# An antibody Fv against Syntrophomonas wolfei NAD kinase

The starting design was a 230-residue antibody Fv modelled against strands and loops of NAD kinase (nadK) from Syntrophomonas wolfei subsp. wolfei. All structures were predicted, and every verdict on binding was computed from their interfaces rather than measured.

Target: MKIILVNNRFKENTEKKAQEIAGQLSALNVEVIIDNGLDEPYAGTVDFIMVLGGDGTMLRAARRYGQRAIPVLGVNMGTVGFLSNIEINELAEYLPLILREEYSLEARMMLEVAVFQQQSLLTRVFCLNELLLRSNSPRMLSFALEISGQKLEPYRGDGLIVSTTTGSTAYSLSAGGPIADPQLDAFIVTPVASHIINKRPLVVSPEREISLHLLEEREAIIGIDGQIKMDFGAENRVLIKRAPHPLLMVNLKAKPFFTSIDRSLQRQ

Starting design: VH: QVQLVESGGGVVQPGRSLRLSCTASGFTFSSYGVHWVRQAPGKGLEWVAAISYEGSNKYYAESVKGRFTISRDNSKNILFLQMDSLRLEDTAVYYCAKDRIYWSKSFYGMDVWGQGTLVTFSS VL: DIQMTQSPSSVSASVGDRVTITCRASQGIKSWLAWYQQKPGKAPKLLIYAASSLQSGVPSRFSGSGSGSDFTLTISSLQPEDFATYYCQQDNYRPLTFGGGTKVEHK

In silico complex, binder last:
Amino acid sequence: MKIILVNNRFKENTEKKAQEIAGQLSALNVEVIIDNGLDEPYAGTVDFIMVLGGDGTMLRAARRYGQRAIPVLGVNMGTVGFLSNIEINELAEYLPLILREEYSLEARMMLEVAVFQQQSLLTRVFCLNELLLRSNSPRMLSFALEISGQKLEPYRGDGLIVSTTTGSTAYSLSAGGPIADPQLDAFIVTPVASHIINKRPLVVSPEREISLHLLEEREAIIGIDGQIKMDFGAENRVLIKRAPHPLLMVNLKAKPFFTSIDRSLQRQ
Amino acid sequence: QVQLVESGGGVVQPGRSLRLSCTASGFTFSSYGVHWVRQAPGKGLEWVAAISYEGSNKYYAESVKGRFTISRDNSKNILFLQMDSLRLEDTAVYYCAKDRIYWSKSFYGMDVWGQGTLVTFSS
Amino acid sequence: DIQMTQSPSSVSASVGDRVTITCRASQGIKSWLAWYQQKPGKAPKLLIYAASSLQSGVPSRFSGSGSGSDFTLTISSLQPEDFATYYCQQDNYRPLTFGGGTKVEHK
């Protein structure tokens, strides 16, 4: 059995704990690859991914490995989040079940985001939470949103979020979007800090194609999962689709979504 | 340089057929929707037809629906207008025009135009 | 089909004048309106798209305004090269439709 162990090198106790866990797994004849974010993603065949940390570390793991159809377990190391299943102090209890593959999987929709400059593909990324388009200056953006080739009234304001249902509790929520059950597949389209009269969040079929472009020359930014940032201008266009493969999240311990919402909202 | 050049206009008899061509250069033709627009002598502009960048969506003015067929060959950078059952009211200069936004299933304005090709009728 | 009504059909004006042209859609077209300029014997030229967005290379004396059904093209100070015919066009609905045109002529 081969496992990737994902951690965040900038959190002191996660790196040390990752080495401890790697040692424990090696003692059980499990081959361990540590991914601390410094190197390219491991390209070889693996059976399981274990993420040590909070939602941010899970987002990076999803972007790196989510299209590979590998089970991914979130292990919480302190801060309550939406994407962990078990706590670090419970790992020893659940480790036998992991090794025997006695767990269920929950599919979480991901976005496929393609960013173009004129006709050239600049980048294609897959993300778990959201794409953000926002102004990078004091001036408002004026931009067009298409859904399956149908253009809506032009948007004016600070920006727009296109999120998954998993991302509905992230930036989309702060911008006024609805909380969605992450077991639903949908896009949630939420205007950002808008003085736009009558613009409401939209819930959109995952079968739709979404595109964005600026109607006027302005300095803007595309953000991905709050962790990747790129400049966006009048020569750019974004195309958003449902990713070909969902993130396969491991369930070892029952964790009701609505209980997790309550705890996470109390942190705010 | 972004350019569109129409050809295939001429003098025809009513009821006959004619095929117009528009050759594109200086841009990635297959990334943009394209239009036919006509203008009768001394009259205003009339939109005739449009086709999406990949060629799957085709749209027509009611005055030409069922008689005209728009198509494109993205490998050769050519737009076509097949005009069947021609009528005297089809007398016009025919322009092709590029839509301004790439990879869109909608239209956002015609930013580059050809110089047109004239279609007229013999008596 | 969306009917686009331009007024006036012609305007006599002098260099330096402020010229205003209106365009009315038969039903709401949001802000999806374009303005074109055409000089005799030449192809049309895009001036304004999305009601108020200035096409690259178009002088800032041209401006567009309006939304819904009522739209305006303004030339703040007419120049000799601005004597031409102006067309509005909606691109919210298919088929796309032009207005009847407004000819701006030298007084």

Binder residues carry H: or L: for the heavy or light chain, each numbered sequentially; target residues have no prefix.

In the heavy chain's third loop, CDR-H3, H:Tyr102 and H:Trp103 lay against Phe116, while H:Ser104 and H:Tyr108 hydrogen-bonded to Glu146. L:Trp32 covered Lys151, Leu152, Pro154 and Leu215, and L:Asp91 formed a salt bridge with Lys151. Each trial was made from, and compared with, the best design so far, called the parent sequence.

## Trial 1: H:G33W and H:W103Y

H:Gly33 in CDR-H1 had no steady target contact; H:Trp103 touched Phe116 and Gln119, and its backbone bonded to Arg237. The double change ranked worse and was dropped. No reliable pose emerged, so contacts could not explain the loss.

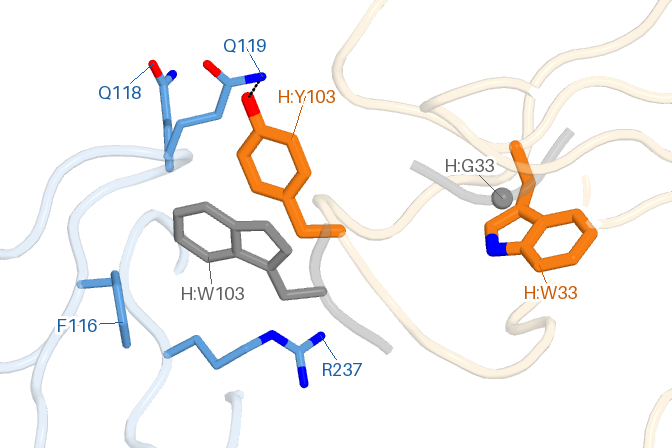
H:W103Y and H:G33W with Phe116, Gln119 and Arg237; old side chains are gray, new ones orange and target residues blue. These views use one predicted model apiece and draw its polar contacts as dashes; the text follows the consensus of the predictions, so the two can differ.

## Trial 2: H:W103H

Histidine replaced the tryptophan beside Phe116 and Gln119. This single change scored far above the start and was kept. H:His103 preserved the old contacts, while H:Ser31 and H:Tyr102 gained packing against Gln119, and H:Ile101 against Arg237. The smaller ring probably let neighbouring residues settle closer.

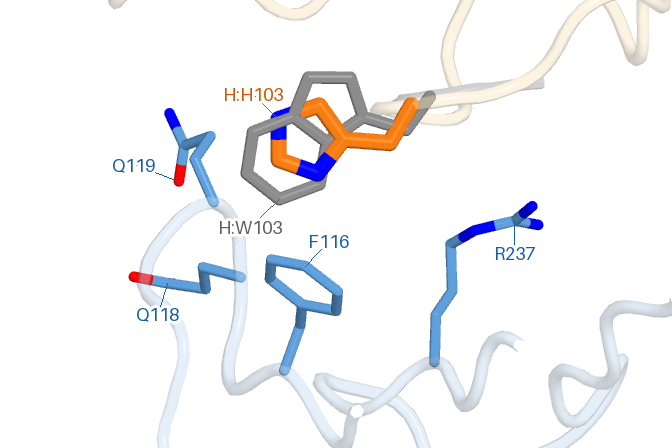
H:W103H beside Phe116, Gln118, Gln119 and Arg237.

## Trial 3: H:S52Y and H:H103Y

Tyrosines replaced H:Ser52, off the interface in CDR-H2, and H:His103, against Phe116 and Gln119. The pair was predicted to be tolerated without gain, so the parent sequence stood. H:Tyr52 found no partner. H:Tyr103 retained the packing and bonded to the Gln119 backbone instead of Arg237, while two packing partners elsewhere, H:Ser31 and H:Ser106, slipped from Gln119 and Gly149.

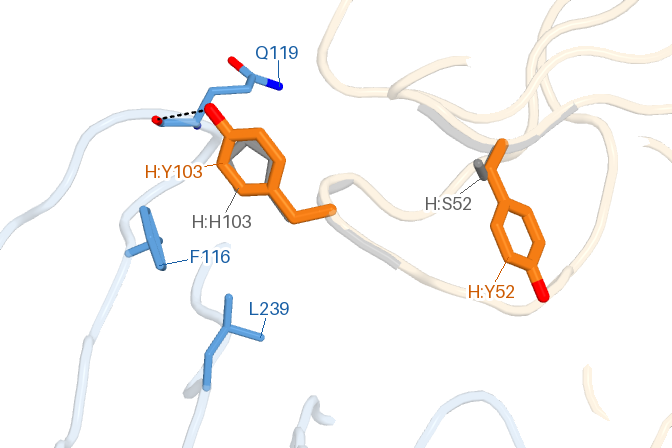
H:H103Y and H:S52Y with Phe116, Gln119 and Leu239.

## Trial 4: H:H103Y and L:S56T

The same histidine replacement came with a change at L:Ser56, a CDR-L2 residue clear of the target. The variant ranked slightly better, and both changes were carried forward. H:Tyr103 again packed on Phe116 and Gln119 and bonded to the latter's backbone; L:Thr56 made no lasting contact. Given trial 3, tyrosine seemed at most a small advance on histidine.

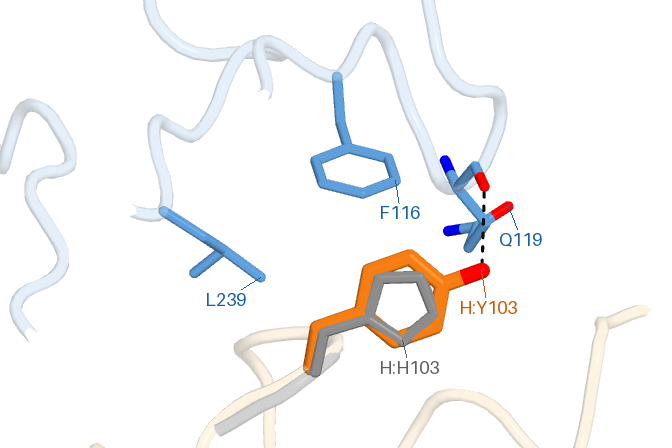
H:H103Y beside Phe116, Gln119 and Leu239.

## Trial 5: H:G33Y and L:T56S

Neither H:Gly33 nor L:Thr56 engaged the target. Replacing them scored far below the parent sequence, and no dependable pose remained. Both trials with an aromatic at H:33 had lost the pose, suggesting that bulk there disturbed the binding loops, though neither isolated that change.

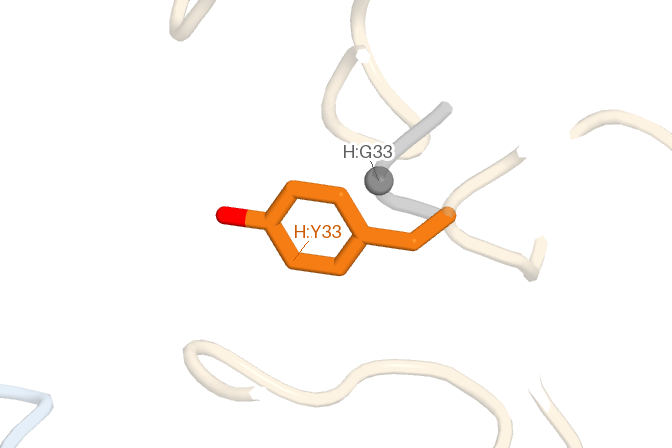
H:G33Y, with no target residue near enough to draw.

## Trial 6: H:E54S and L:T56S

Serines replaced H:Glu54 in CDR-H2 and L:Thr56, both outside the interface. The ranking hardly moved, and neither was adopted. The serines also stayed clear of the target, suggesting that these side chains mattered little.

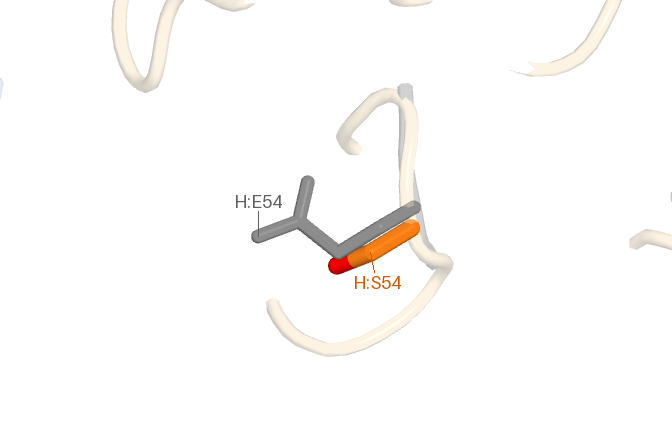
H:E54S, with no target residue in drawing range.

## Trial 7: H:T28L, H:Y102F, H:Y103A and L:S53F

H:Thr28 touched Gln119, and L:Ser53 grazed Leu215 and Glu216. Both tyrosines lay on Phe116 and Gln119, with H:Tyr102 bonding to the backbones of Gln118, Glu235 and Arg237. Together, the changes were predicted to be damaging and were discarded.

H:Phe102, lacking the hydroxyl, lost those side-chain bonds, H:Ala103 lost the ring packing, and H:Tyr32 released Gln119. H:Leu28 still touched Gln119, and L:Phe53 packed against Ser142, Leu215 and Glu216. The CDR-H3 losses plausibly dominated, but no change was isolated.

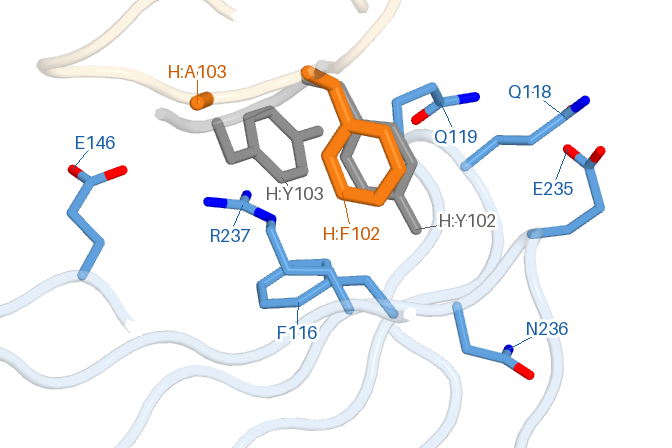
H:Y102F and H:Y103A with Phe116, Gln118, Gln119, Glu235 and Arg237.

## Trial 8: H:S104D and L:T56S

H:Ser104 hydrogen-bonded to Glu146, whereas L:Thr56 had no partner. This variant ranked far worse. H:Asp104 formed a salt bridge with Arg237 but put negative charge beside Glu146. Since L:T56S had been tolerated in trial 6, trading a hydrogen bond for repulsion was the likely cause.

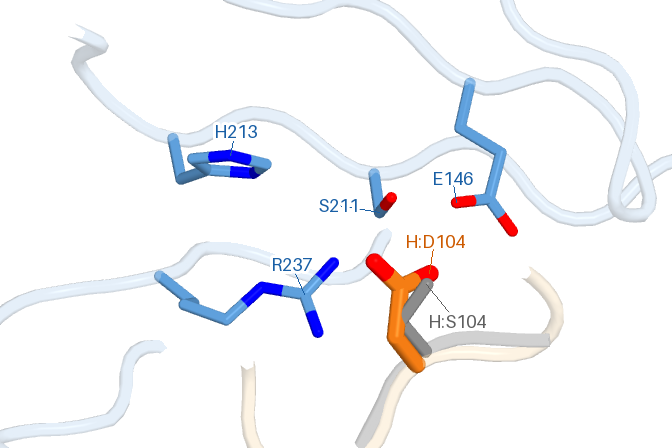
H:S104D among Glu146, Ser211, His213 and Arg237.

## Trial 9: H:K98R, H:S106A and L:T56S

Of these residues, only H:Ser106 in CDR-H3 contacted the target, at Lys151. The result scored about level with the parent sequence, which was retained. H:Ala106 packed against Glu146, Gly149 and Lys151, but the loss of the H:Lys105 salt bridge to Glu209 may have offset this. H:Arg98 remained unengaged.

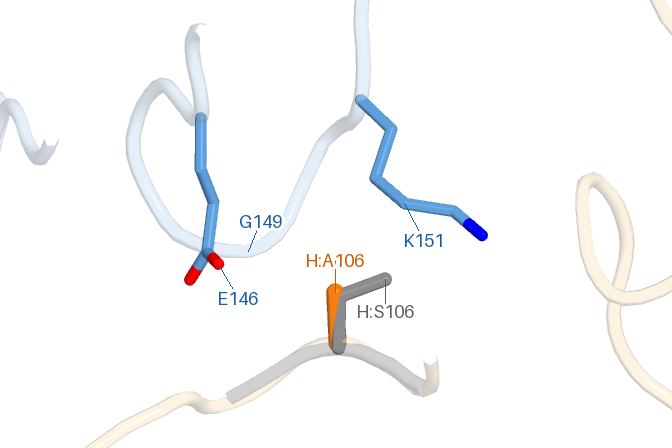
H:S106A beside Glu146, Gly149 and Lys151.

## Trial 10: H:S106A, L:A51T, L:S53H and L:T56S

H:Ser106 rested on Lys151. In CDR-L2, L:Ser53 brushed Leu215 and Glu216, while L:Ala51 and L:Thr56 lay off the interface. The combination was predicted to be slightly advantageous and became the parent sequence.

H:Ala106 repeated its broader packing, and L:His53 hydrogen-bonded to Ser142 while lying against Leu215 and Glu216. A polar ring may have suited that mixed surface, although the gain belonged to the whole set. L:Thr51 made no steady contact.

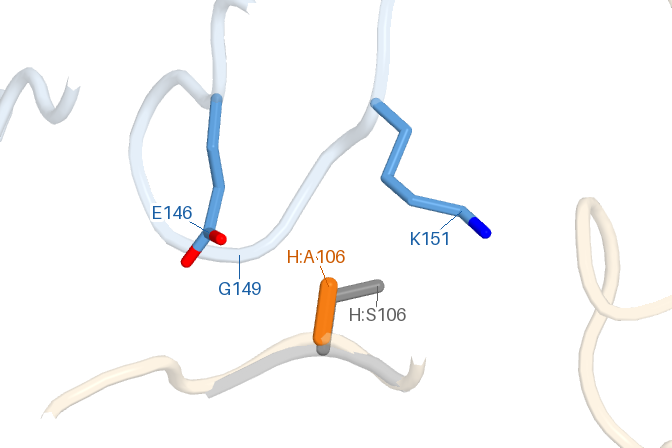
H:S106A with Glu146, Gly149 and Lys151.

## Trial 11: L:T51A and L:N92E

L:Thr51 had no target partner, and L:Asn92 in CDR-L3 only skimmed Lys151. The pair scored slightly below the parent sequence. L:Glu92 formed no salt bridge with Lys151, and H:Lys105 lost its bonds to Glu146 and Glu209, perhaps explaining the small decline.

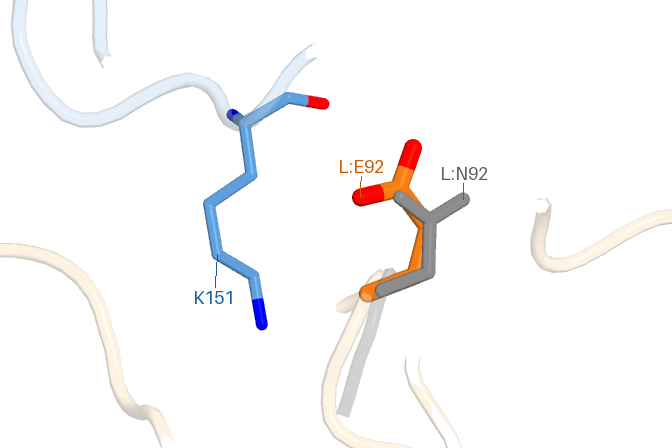
L:N92E beside Lys151.

## Trial 12: H:S104P and L:T51A

Proline replaced the serine bonded to Glu146, and the noncontacting L:Thr51 reverted to alanine. These changes were predicted to destabilize the complex. H:Pro104 scarcely reached Glu146 and Arg237. As in trial 8, the serine's hydrogen bond was gone, a plausible cause, though the reversion could have contributed.

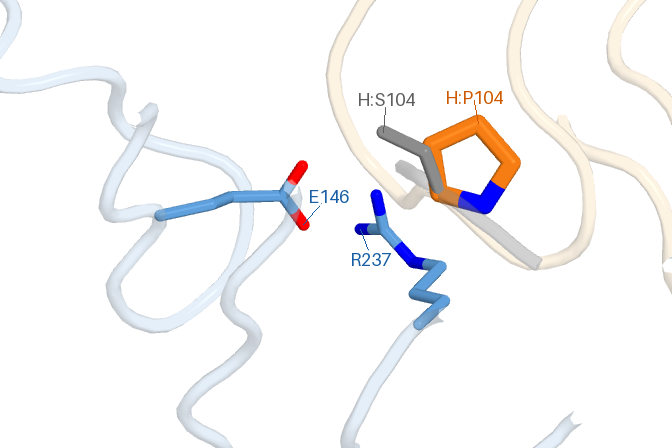
H:S104P beside Glu146 and Arg237.

## Trial 13: H:D99E and L:T51A

Neither H:Asp99, near the base of CDR-H3, nor L:Thr51 held a target contact. The variant ranked worse. Both replacements stayed off the target, while L:Arg94 lost its bond to Gly149 and other contacts appeared. These shifts offered no clear explanation.

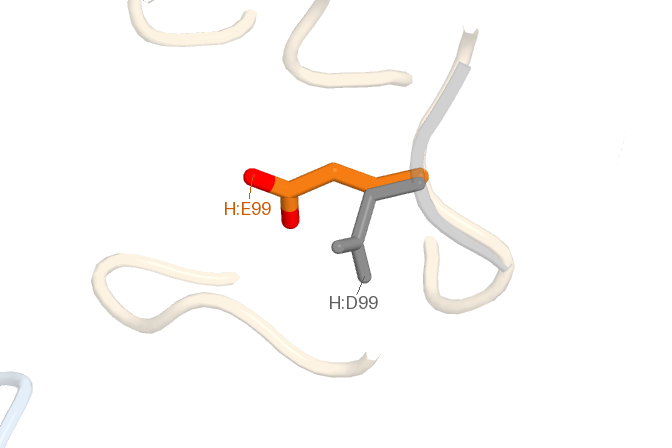
H:D99E, with no target residue close enough to show.

## Trial 14: H:S31F and L:T51A

H:Ser31 in CDR-H1 lightly touched Gln119, and L:Thr51 lay clear. The pair probably ranked worse and was not kept. H:Phe31 packed against Gln119, but H:Tyr102 lost hold of Gln118 and H:Tyr103 lost its Gln119 bond, suggesting crowding. Trials 11 to 14 all included L:T51A, so it could have contributed to each decline.

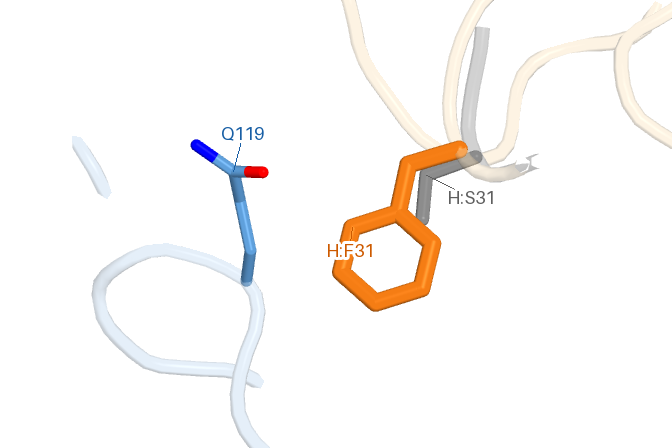
H:S31F beside Gln119.

## The resulting design and what the target favored

The best design came from trial 10 and ranked far better than the start. It carried H:W103Y, H:S106A, L:A51T and L:S53H, and its interface was confidently predicted.

Final design: VH: QVQLVESGGGVVQPGRSLRLSCTASGFTFSSYGVHWVRQAPGKGLEWVAAISYEGSNKYYAESVKGRFTISRDNSKNILFLQMDSLRLEDTAVYYCAKDRIYYSKAFYGMDVWGQGTLVTFSS VL: DIQMTQSPSSVSASVGDRVTITCRASQGIKSWLAWYQQKPGKAPKLLIYATSHLQSGVPSRFSGSGSGSDFTLTISSLQPEDFATYYCQQDNYRPLTFGGGTKVEHK

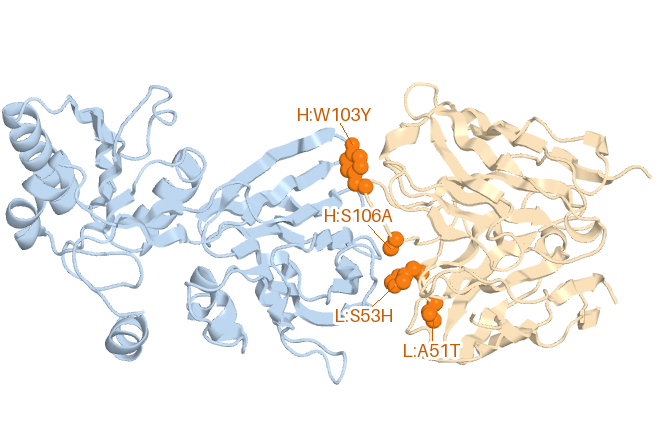
The final complex, with the target pale blue, the binder pale orange and side chains differing from the start as orange spheres.

The predictions favored a CDR-H3 that combined ring packing with hydrogen bonds around Phe116, Gln118, Gln119 and Arg237: tyrosine at H:102, and tyrosine or histidine rather than tryptophan at H:103. Glu146 was best served by a small, neutral donor at H:104, alongside H:Tyr108. L:Trp32 and L:Asp91 held the Lys151 region, though, like H:Tyr108, they were never varied. Alanine at H:106, threonine at L:51 and histidine at L:53 were modestly favored as a group.

The predictions argued against acid or proline at H:104, aromatics at H:33 and probably H:31, and stripping the tyrosines at H:102 and H:103 together. Glutamate at H:99 or L:92 also found no support. Each of these cautions rested on combined changes.